The target is a RES domain-containing protein from Corynebacterium.

Target sequence: MGVEHFVNETEHLTRLRAQLLTGQAPTPLQLLTAWTRSGHPELLMPQERWIDLFNNAHMPTPDQPVNVYRGAHVDEWTYQHYGMSWTTSRQAAVIFARQRHEVRTVLTATAPVGAILVDCEAVYARARAQGLRLSTAEPEVIVDPLLITDVRQVPERSRTDRLGIESIINRRRIL

Starting binder, a 75-residue minibinder: MPPSPRLSPEQRAELRQHVERALERFMSRYGASPELLAAYREVDAILRSNRDGDVAALIAALDRLFREVNRVSAR

A model of the two together, with the target as the first chain:
Amino acid sequence: MGVEHFVNETEHLTRLRAQLLTGQAPTPLQLLTAWTRSGHPELLMPQERWIDLFNNAHMPTPDQPVNVYRGAHVDEWTYQHYGMSWTTSRQAAVIFARQRHEVRTVLTATAPVGAILVDCEAVYARARAQGLRLSTAEPEVIVDPLLITDVRQVPERSRTDRLGIESIINRRRIL
Amino acid sequence: MPPSPRLSPEQRAELRQHVERALERFMSRYGASPELLAAYREVDAILRSNRDGDVAALIAALDRLFREVNRVSAR
């Protein structure tokens, strides 16, 4: 969990950067791994570059509209400038928003066909079928935020979630 | 067969501007550390070079920056 985990996390980013600089196309799994392991992929390149990479990588995407949720920094709502990591699980978004020390809110939208760039579970399902280790089971989708227009705040319902117990259980999930 | 990676002066300027903006937003949300600022200054110095810099050095500096970003946000 210590140094080895930290080194492995950044190795995926440096490999991706080297691939891009040499004109090599990353595989869907390489691209998604760099995204999920980075913590802050926006520092590597801007959203439009990530959108281009995902569009060109033939990522699996849904063929119908999907309801999506995000535990977002409150200023994303205030300025209507949203991040790209969303989930199909309202509960996961609520838990994520509550685990952080920053001021966060839960956002929801219906993502039309074409707005979801990656169905992350589908990429992981293919890797699992090939025998790879997969510790993450979150139903993440990667979204082009410019293609969603009906973003709404989800009302706070912390008491209805038994959030203390649910938050603890879900925080134990690891990559 | 593959050529040595190179960034044009325009690409370096774009990357420098992007890193600066993205890090400013990050620090407004998560704070900073002396180690994070030192890593940023190293990246910035490489990107301000008047000559095409060694891409390997840039990748190594970006790697250190990403590590420090992750440390700050995990606090």
């Amino acid at each position: 969990m210590g140094v080895e985990h930290f080194v492995n996390e950044t190795e995926h980013l440096t490999r991706l950067r080297a691939q891009l600089l040499t004109g090599q196309a990353p595989t869907p799994l390489q691209l998604l791994t760099a995204w999920t392991r980075s913590g802050h992929p926006e520092l590597l390149m801007p959203q439009e570059r990530w959108i281009d990479l995902f569009n060109n990588a033939h990522m699996p995407t849904p063929d119908q509209p999907v309801n999506v949720y995000r535990g977002a920094h409150v200023d994303e709502w205030t300025y209507q400038h949203y991040g790209m990591s969303w989930t199909t699980s309202r509960q996961a978004a609520v838990i994520f928003a509550r685990q952080r020390h920053e001021v966060r809110t839960v956002l929801t939208a219906t993502a039309p066909v074409g707005a979801i760039l990656v169905d992350c579970e589908a990429v992981y399902a293919r890797a699992r079928a090939q025998g790879l280790r997969l510790s993450t089971a979150e139903p993440e989708v990667i979204v082009d935020p410019l293609l969603i227009t009906d973003v709404r705040q989800v009302p706070e319902r912390s008491r209805t979630d038994r959030l203390g117990i649910e938050s603890i259980i879900n925080r134990r999930r690891i990559l | 067969m593959p050529p040595s990676p190179r960034l044009s002066p325009e690409q370096r300027a774009e990357l420098r501007q992007h890193v600066e903006r993205a890090l400013e937003r990050f620090m407004s949300r998560y704070g900073a550390s002396p180690e994070l600022l030192a890593a940023y200054r190293e990246v910035d110095a490489i990107l301000r070079s008047n000559r095409d810099g060694d891409v390997a050095a840039l990748i190594a500096a970006l790697d250190r920056l990403f590590r420090e970003v992750n440390r700050v946000s995990a606090r």

Every structure and outcome here is a computed prediction, with no laboratory measurement behind it.

The first variant is Y30→H, in helix 1 of the binder, where the tyrosine lies against the target's loop residues H40 and E102. With histidine installed, the binder is predicted to be inferior to the starting design, which remains the incumbent. No reliable bound arrangement emerges, so the new contacts are unknown. Plausibly the smaller, more polar ring cannot span the two loops as tyrosine does.

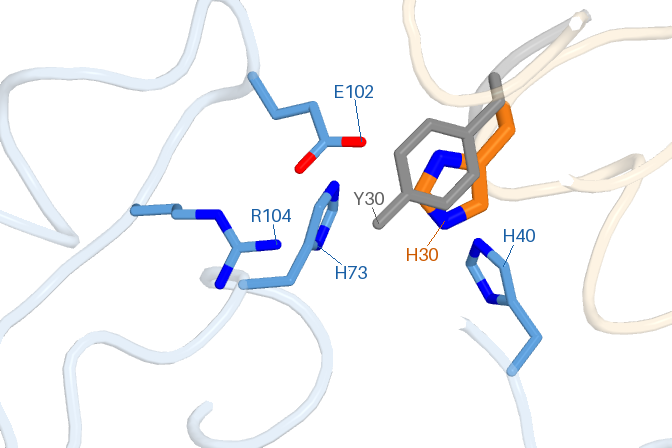
Y30→H beside target H40, H73, E102 and R104, with the old side chain in gray, the new one in orange and target residues in blue. Each close-up shows one of several predicted models, with close polar atoms joined by dashes; the text follows the consensus of the predictions, so the two can differ.

A74→S changes an alanine at the end of binder helix 3 that makes no consistent contact with the target. Set against the incumbent, this variant is predicted to outperform it, and S74 is carried forward. The serine also stays clear of the target, although binder F66 now reaches target T10. A small polar residue may suit the end of a helix, but the contacts do not explain the gain.

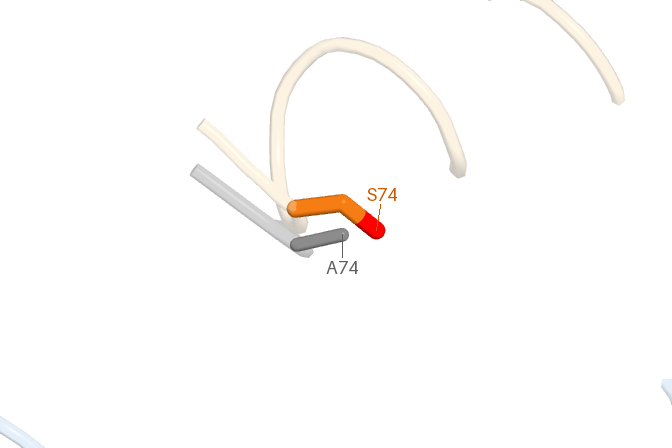
A74→S, with no target residue near enough to be drawn.

D63→V replaces an aspartate in binder helix 3 that hydrogen-bonds to target T10 and rests against T14. The computed result is a binder likely to be much looser than the incumbent, so D63 stays. The variant cannot be placed on the target with any certainty. Valine offers no hydrogen-bonding group to the threonine hydroxyls, and its branched side chain is less comfortable in a helix; either could contribute.

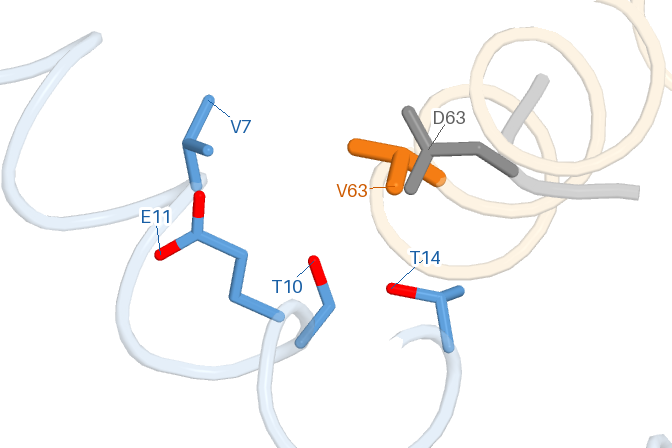
D63→V with target V7, T10, E11 and T14.

Y30→F + R67→E alters both binder helices at the interface. In the incumbent, Y30 lies against target H40 and E102 and hydrogen-bonds to the latter, while R67 leans on target T10. The pair is predicted to weaken binding severely and is dropped. No dependable model of the complex results. Phenylalanine lacks the hydroxyl that bonded to E102, and glutamate reverses the charge at position 67, but their effects cannot be separated.

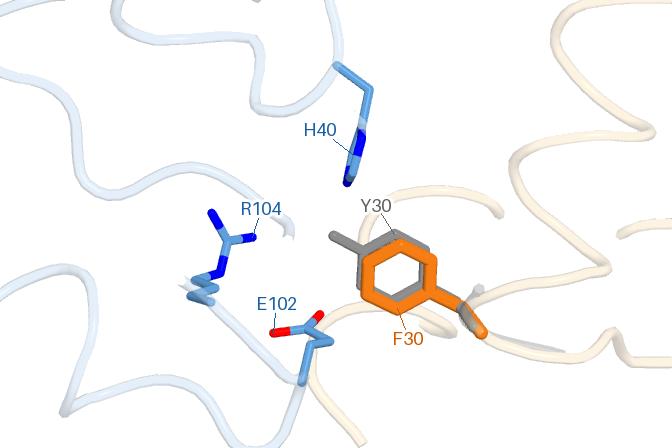
Y30→F with target H40, E102 and R104, the variant laid onto the earlier design's pose.

A22→H puts an imidazole ring in binder helix 1, where the alanine's methyl group meets target L43. The predicted effect on binding is strongly unfavorable, and A22 is retained. The binding geometry becomes uncertain. An alanine that already touches its partner suggests a narrow gap, so histidine is probably too bulky, as well as too polar for a leucine surface.

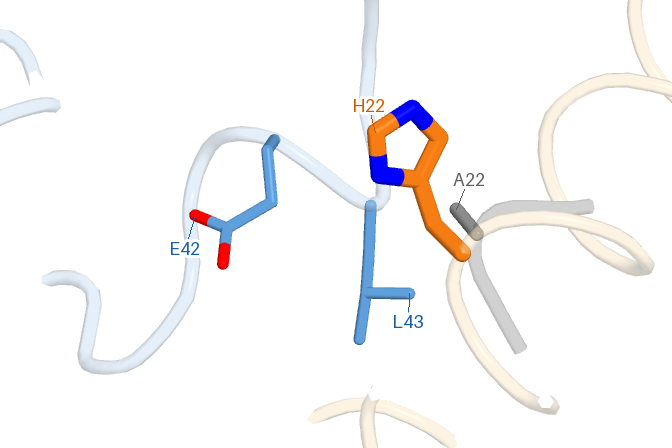
A22→H next to target E42 and L43.

I59→H changes an isoleucine in binder helix 3 that sits on T14, A18 and L21, along one face of a target helix. With this substitution in place, the binder is expected to be far inferior, and the incumbent stands. The modelling finds no convincing way to dock it. This largely nonpolar face probably favors an aliphatic side chain over a flat ring whose nitrogens need hydrogen-bond partners.

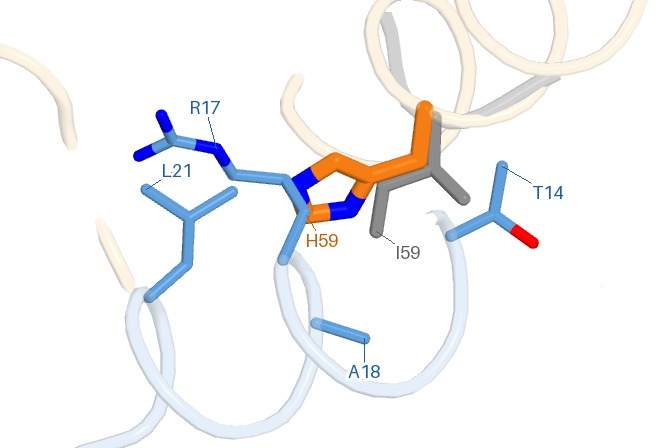
I59→H with target T14, R17, A18 and L21, the variant superimposed on the earlier design's pose.

F66→L + N70→Q changes positions one turn apart in binder helix 3. F66 nestles among target T10, L13, L43 and L44, and N70 hydrogen-bonds to the backbone of target S38. Against the incumbent, the pair is predicted to underperform by a wide margin, so it is set aside. Its placement on the target is unresolved. The extra methylene of glutamine could put the amide out of register with S38, but this variant cannot assign the loss to either substitution.

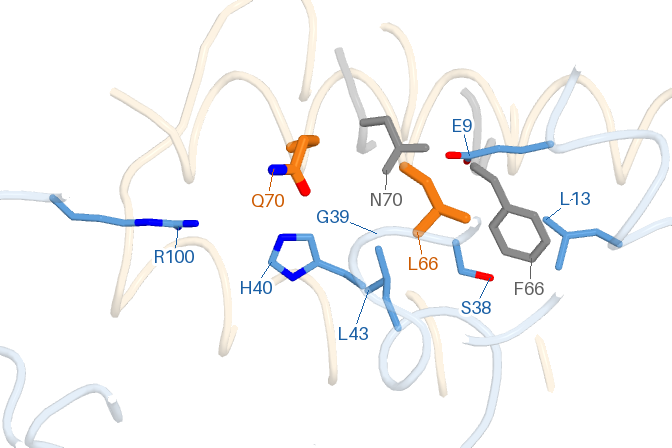
F66→L + N70→Q among target E9, L13, S38, G39, H40, L43 and R100.

V69→A shortens a side chain in binder helix 3 that presses against target H40 and L43. The variant is likely, by computation, to bind much more tightly, and it becomes the incumbent. Alanine only grazes those residues, and binder I59 loses its contact with target L21. Less contact can therefore accompany a better design. The valine may have crowded H40 and L43, whereas alanine could let the helix settle and is also the better helix former.

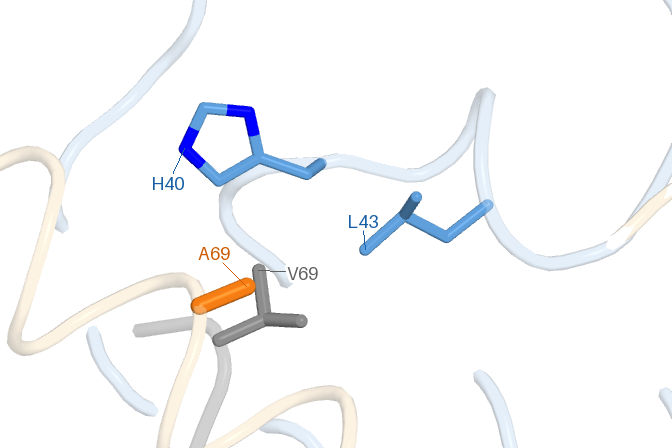
V69→A facing target H40 and L43.

I59→V + F66→L reduces two hydrophobic side chains in binder helix 3. In the incumbent, I59 touches target T14 and A18, and F66 touches target T10, L13, T14, L43 and L44. Together the substitutions are predicted to improve binding, and both are carried forward. V59 keeps T14 and A18 and adds R17, while L66 keeps L43 and now lies against S38 and H40.

The changes spread along the interface. Binder L23 gains contact with target L43, and binder V55 with target A18 and T22. Binder L7 slips away from target L21, and target T10 loses both its hydrogen bond from binder D63 and its contact with binder R67. The smaller pair seems to let the binder reseat itself, though neither substitution can take the credit alone. Leucine at 66 is evidently acceptable here, which casts suspicion on N70→Q in the earlier pair, but positions 59 and 69 have also changed since then.

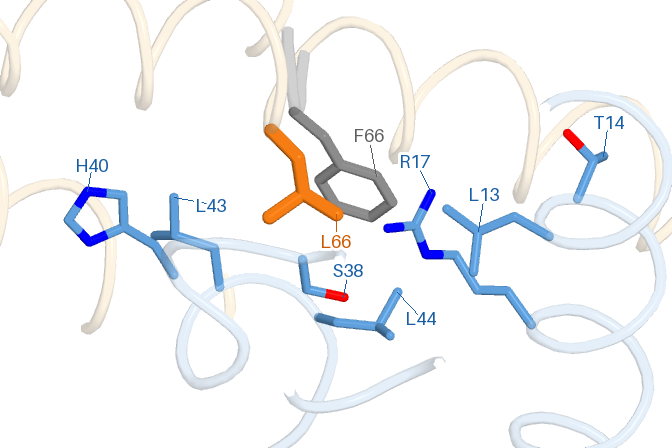
F66→L with target L13, T14, R17, S38, H40, L43 and L44.

L7→M lies in the binder's N-terminal loop, where the leucine now only brushes target L21. Its computed effect on binding is about neutral, and the incumbent keeps L7. Methionine forms no lasting contact with the target. With so little interaction to lose, this peripheral position apparently accepts either hydrophobic side chain.

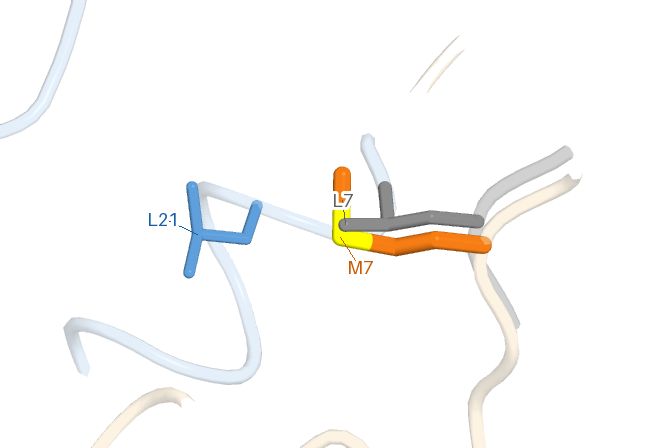
L7→M near target L21.

L66→I exchanges one isomer for another in binder helix 3, where the leucine contacts target S38, H40 and L43. With isoleucine installed, the binder is predicted to be the poorer one, so L66 remains. I66 holds on to L43 but trades S38 and H40 for T10 and L13. Binder P5 and V55 pick up target L21, and binder R67 regains target T10, while the contacts of binder L23 with target L43 and of V55 with target A18 and T22 disappear. Branching nearer the backbone seems to undo much of the reseating, which suggests that shape matters here even at constant size.

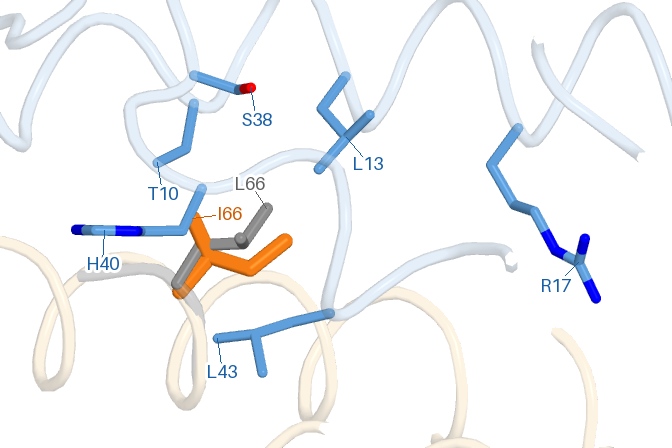
L66→I with target T10, L13, R17, S38, H40 and L43.

R12→M removes a positive charge from binder helix 1, at a position with no regular partner on the target. Compared with the incumbent, the variant is predicted roughly to match it and is not adopted. Methionine likewise finds no partner. Binder D63 stops packing against target R17, at little apparent cost. Position 12 probably lies too far from the interface to matter much.

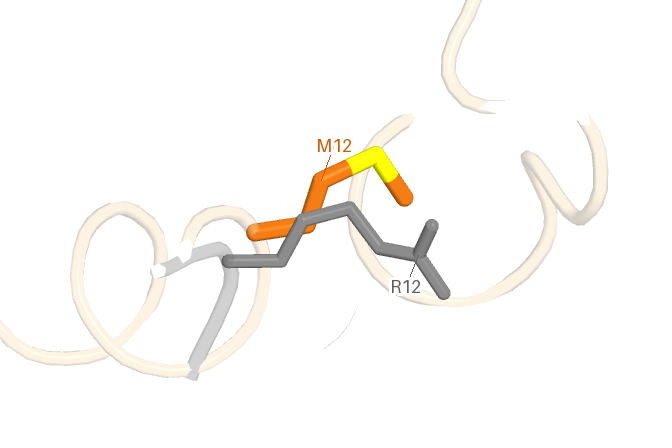
R12→M, with no target residue within drawing range.

A69→D + N70→S changes adjacent residues of binder helix 3. A69 lightly touches target H40 and L43, and N70 hydrogen-bonds to the backbone of target S38. The prediction is for a much looser binder than the incumbent, and both substitutions are discarded. No trustworthy complex is obtained. Aspartate would bring bulk and charge into the tight space beside L43, and serine may be too short to reach S38; either or both could be responsible.

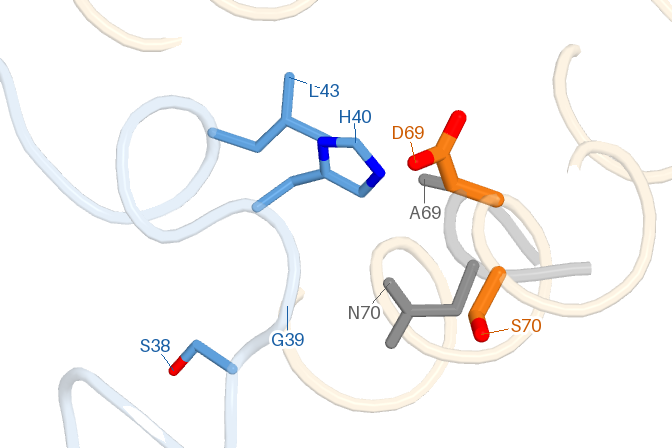
A69→D + N70→S with target S38, G39, H40 and L43, the variant laid onto the earlier design's pose.

R75→H changes the binder's C-terminal residue, which forms a backbone hydrogen bond with H101 in a target loop. The substitution is predicted to have essentially no effect on binding, and R75 stays. The histidine makes only glancing contact with H101. A chain end is often mobile, so the original bond probably contributes little.

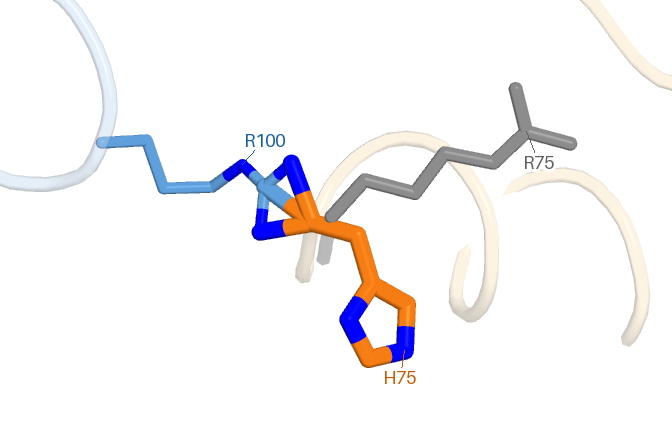
R75→H near target R100.

A69→I enlarges the binder helix 3 residue that skims target H40 and L43. The modelled effect on binding is very unfavorable, so the alanine is kept. The variant has no well-defined position on the target. This time position 69 changes alone, and the result agrees with the earlier comparison of valine and alanine. There seems to be too little room for a branched side chain, even a hydrophobic one.

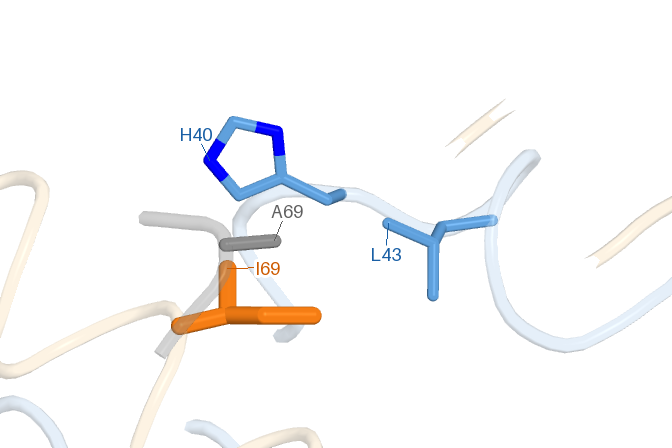
A69→I facing target H40 and L43.

Q17→A + M27→E changes two residues of binder helix 1, neither in sustained contact with the target. With both installed, the binder is predicted to be about equivalent, and the incumbent is unchanged. Neither new side chain engages the target, though binder L23 loses touch with target L43. Both positions appear tolerant, unless their effects happen to cancel.

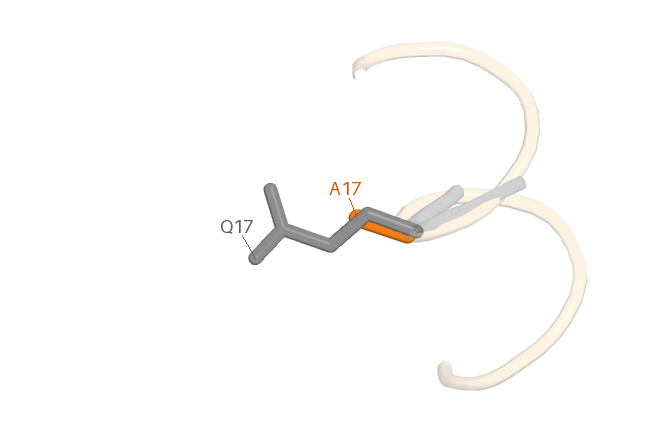
Q17→A, with no target residue close enough to show.

The best design overall carries I59→V + F66→L + V69→A + A74→S. It is predicted to bind far better than the starting design, and its interface is modelled with confidence.

Final binder: MPPSPRLSPEQRAELRQHVERALERFMSRYGASPELLAAYREVDAILRSNRDGDVAALVAALDRLLREANRVSSR

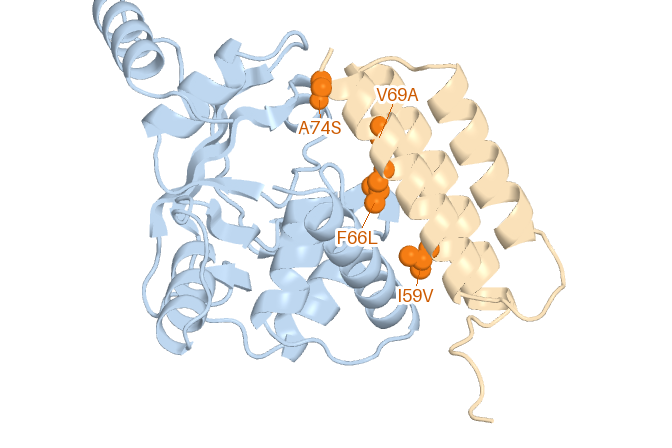
The whole final complex, with the target in pale blue, the binder in pale orange and the side chains that differ from the start as orange spheres.

The predictions favor a binder that covers the target's H40–P46 region and its T14–T22 helix with closely fitted side chains. Around target H40 and L43, they favor alanine at binder positions 22 and 69 and leucine at 66, alongside L23 and F26, with L62 on target L44. Along the target helix, they favor aliphatic residues, with binder V59 on T14, R17 and A18 and binder V55 on A18 and T22. The support for V59 and L66 comes from their joint introduction.

Polar groups complete the modelled interface. Binder D63 hydrogen-bonds to target T14 and forms a salt bridge with R17, while binder Y30 lies on target H40 and E102 and hydrogen-bonds to R104. Both are worth keeping, as is N70, which bonds to the backbone of target S38 but was only ever changed in pairs. Binder H18 bonds to the backbone of target E42, binder R29 pairs with target D75, and binder S73 bonds to target H40, though none was tested.

The predictions disfavor histidine at binder positions 22, 30 and 59, valine at 63, isoleucine at 66 and branched side chains at 69. Positions 7, 12, 17, 27 and 75 tolerate the substitutions tried, and serine is preferred to alanine at 74 for reasons the contacts leave open. Near target H40 and L43 especially, the predictions reward a side chain that fits over one that simply touches more.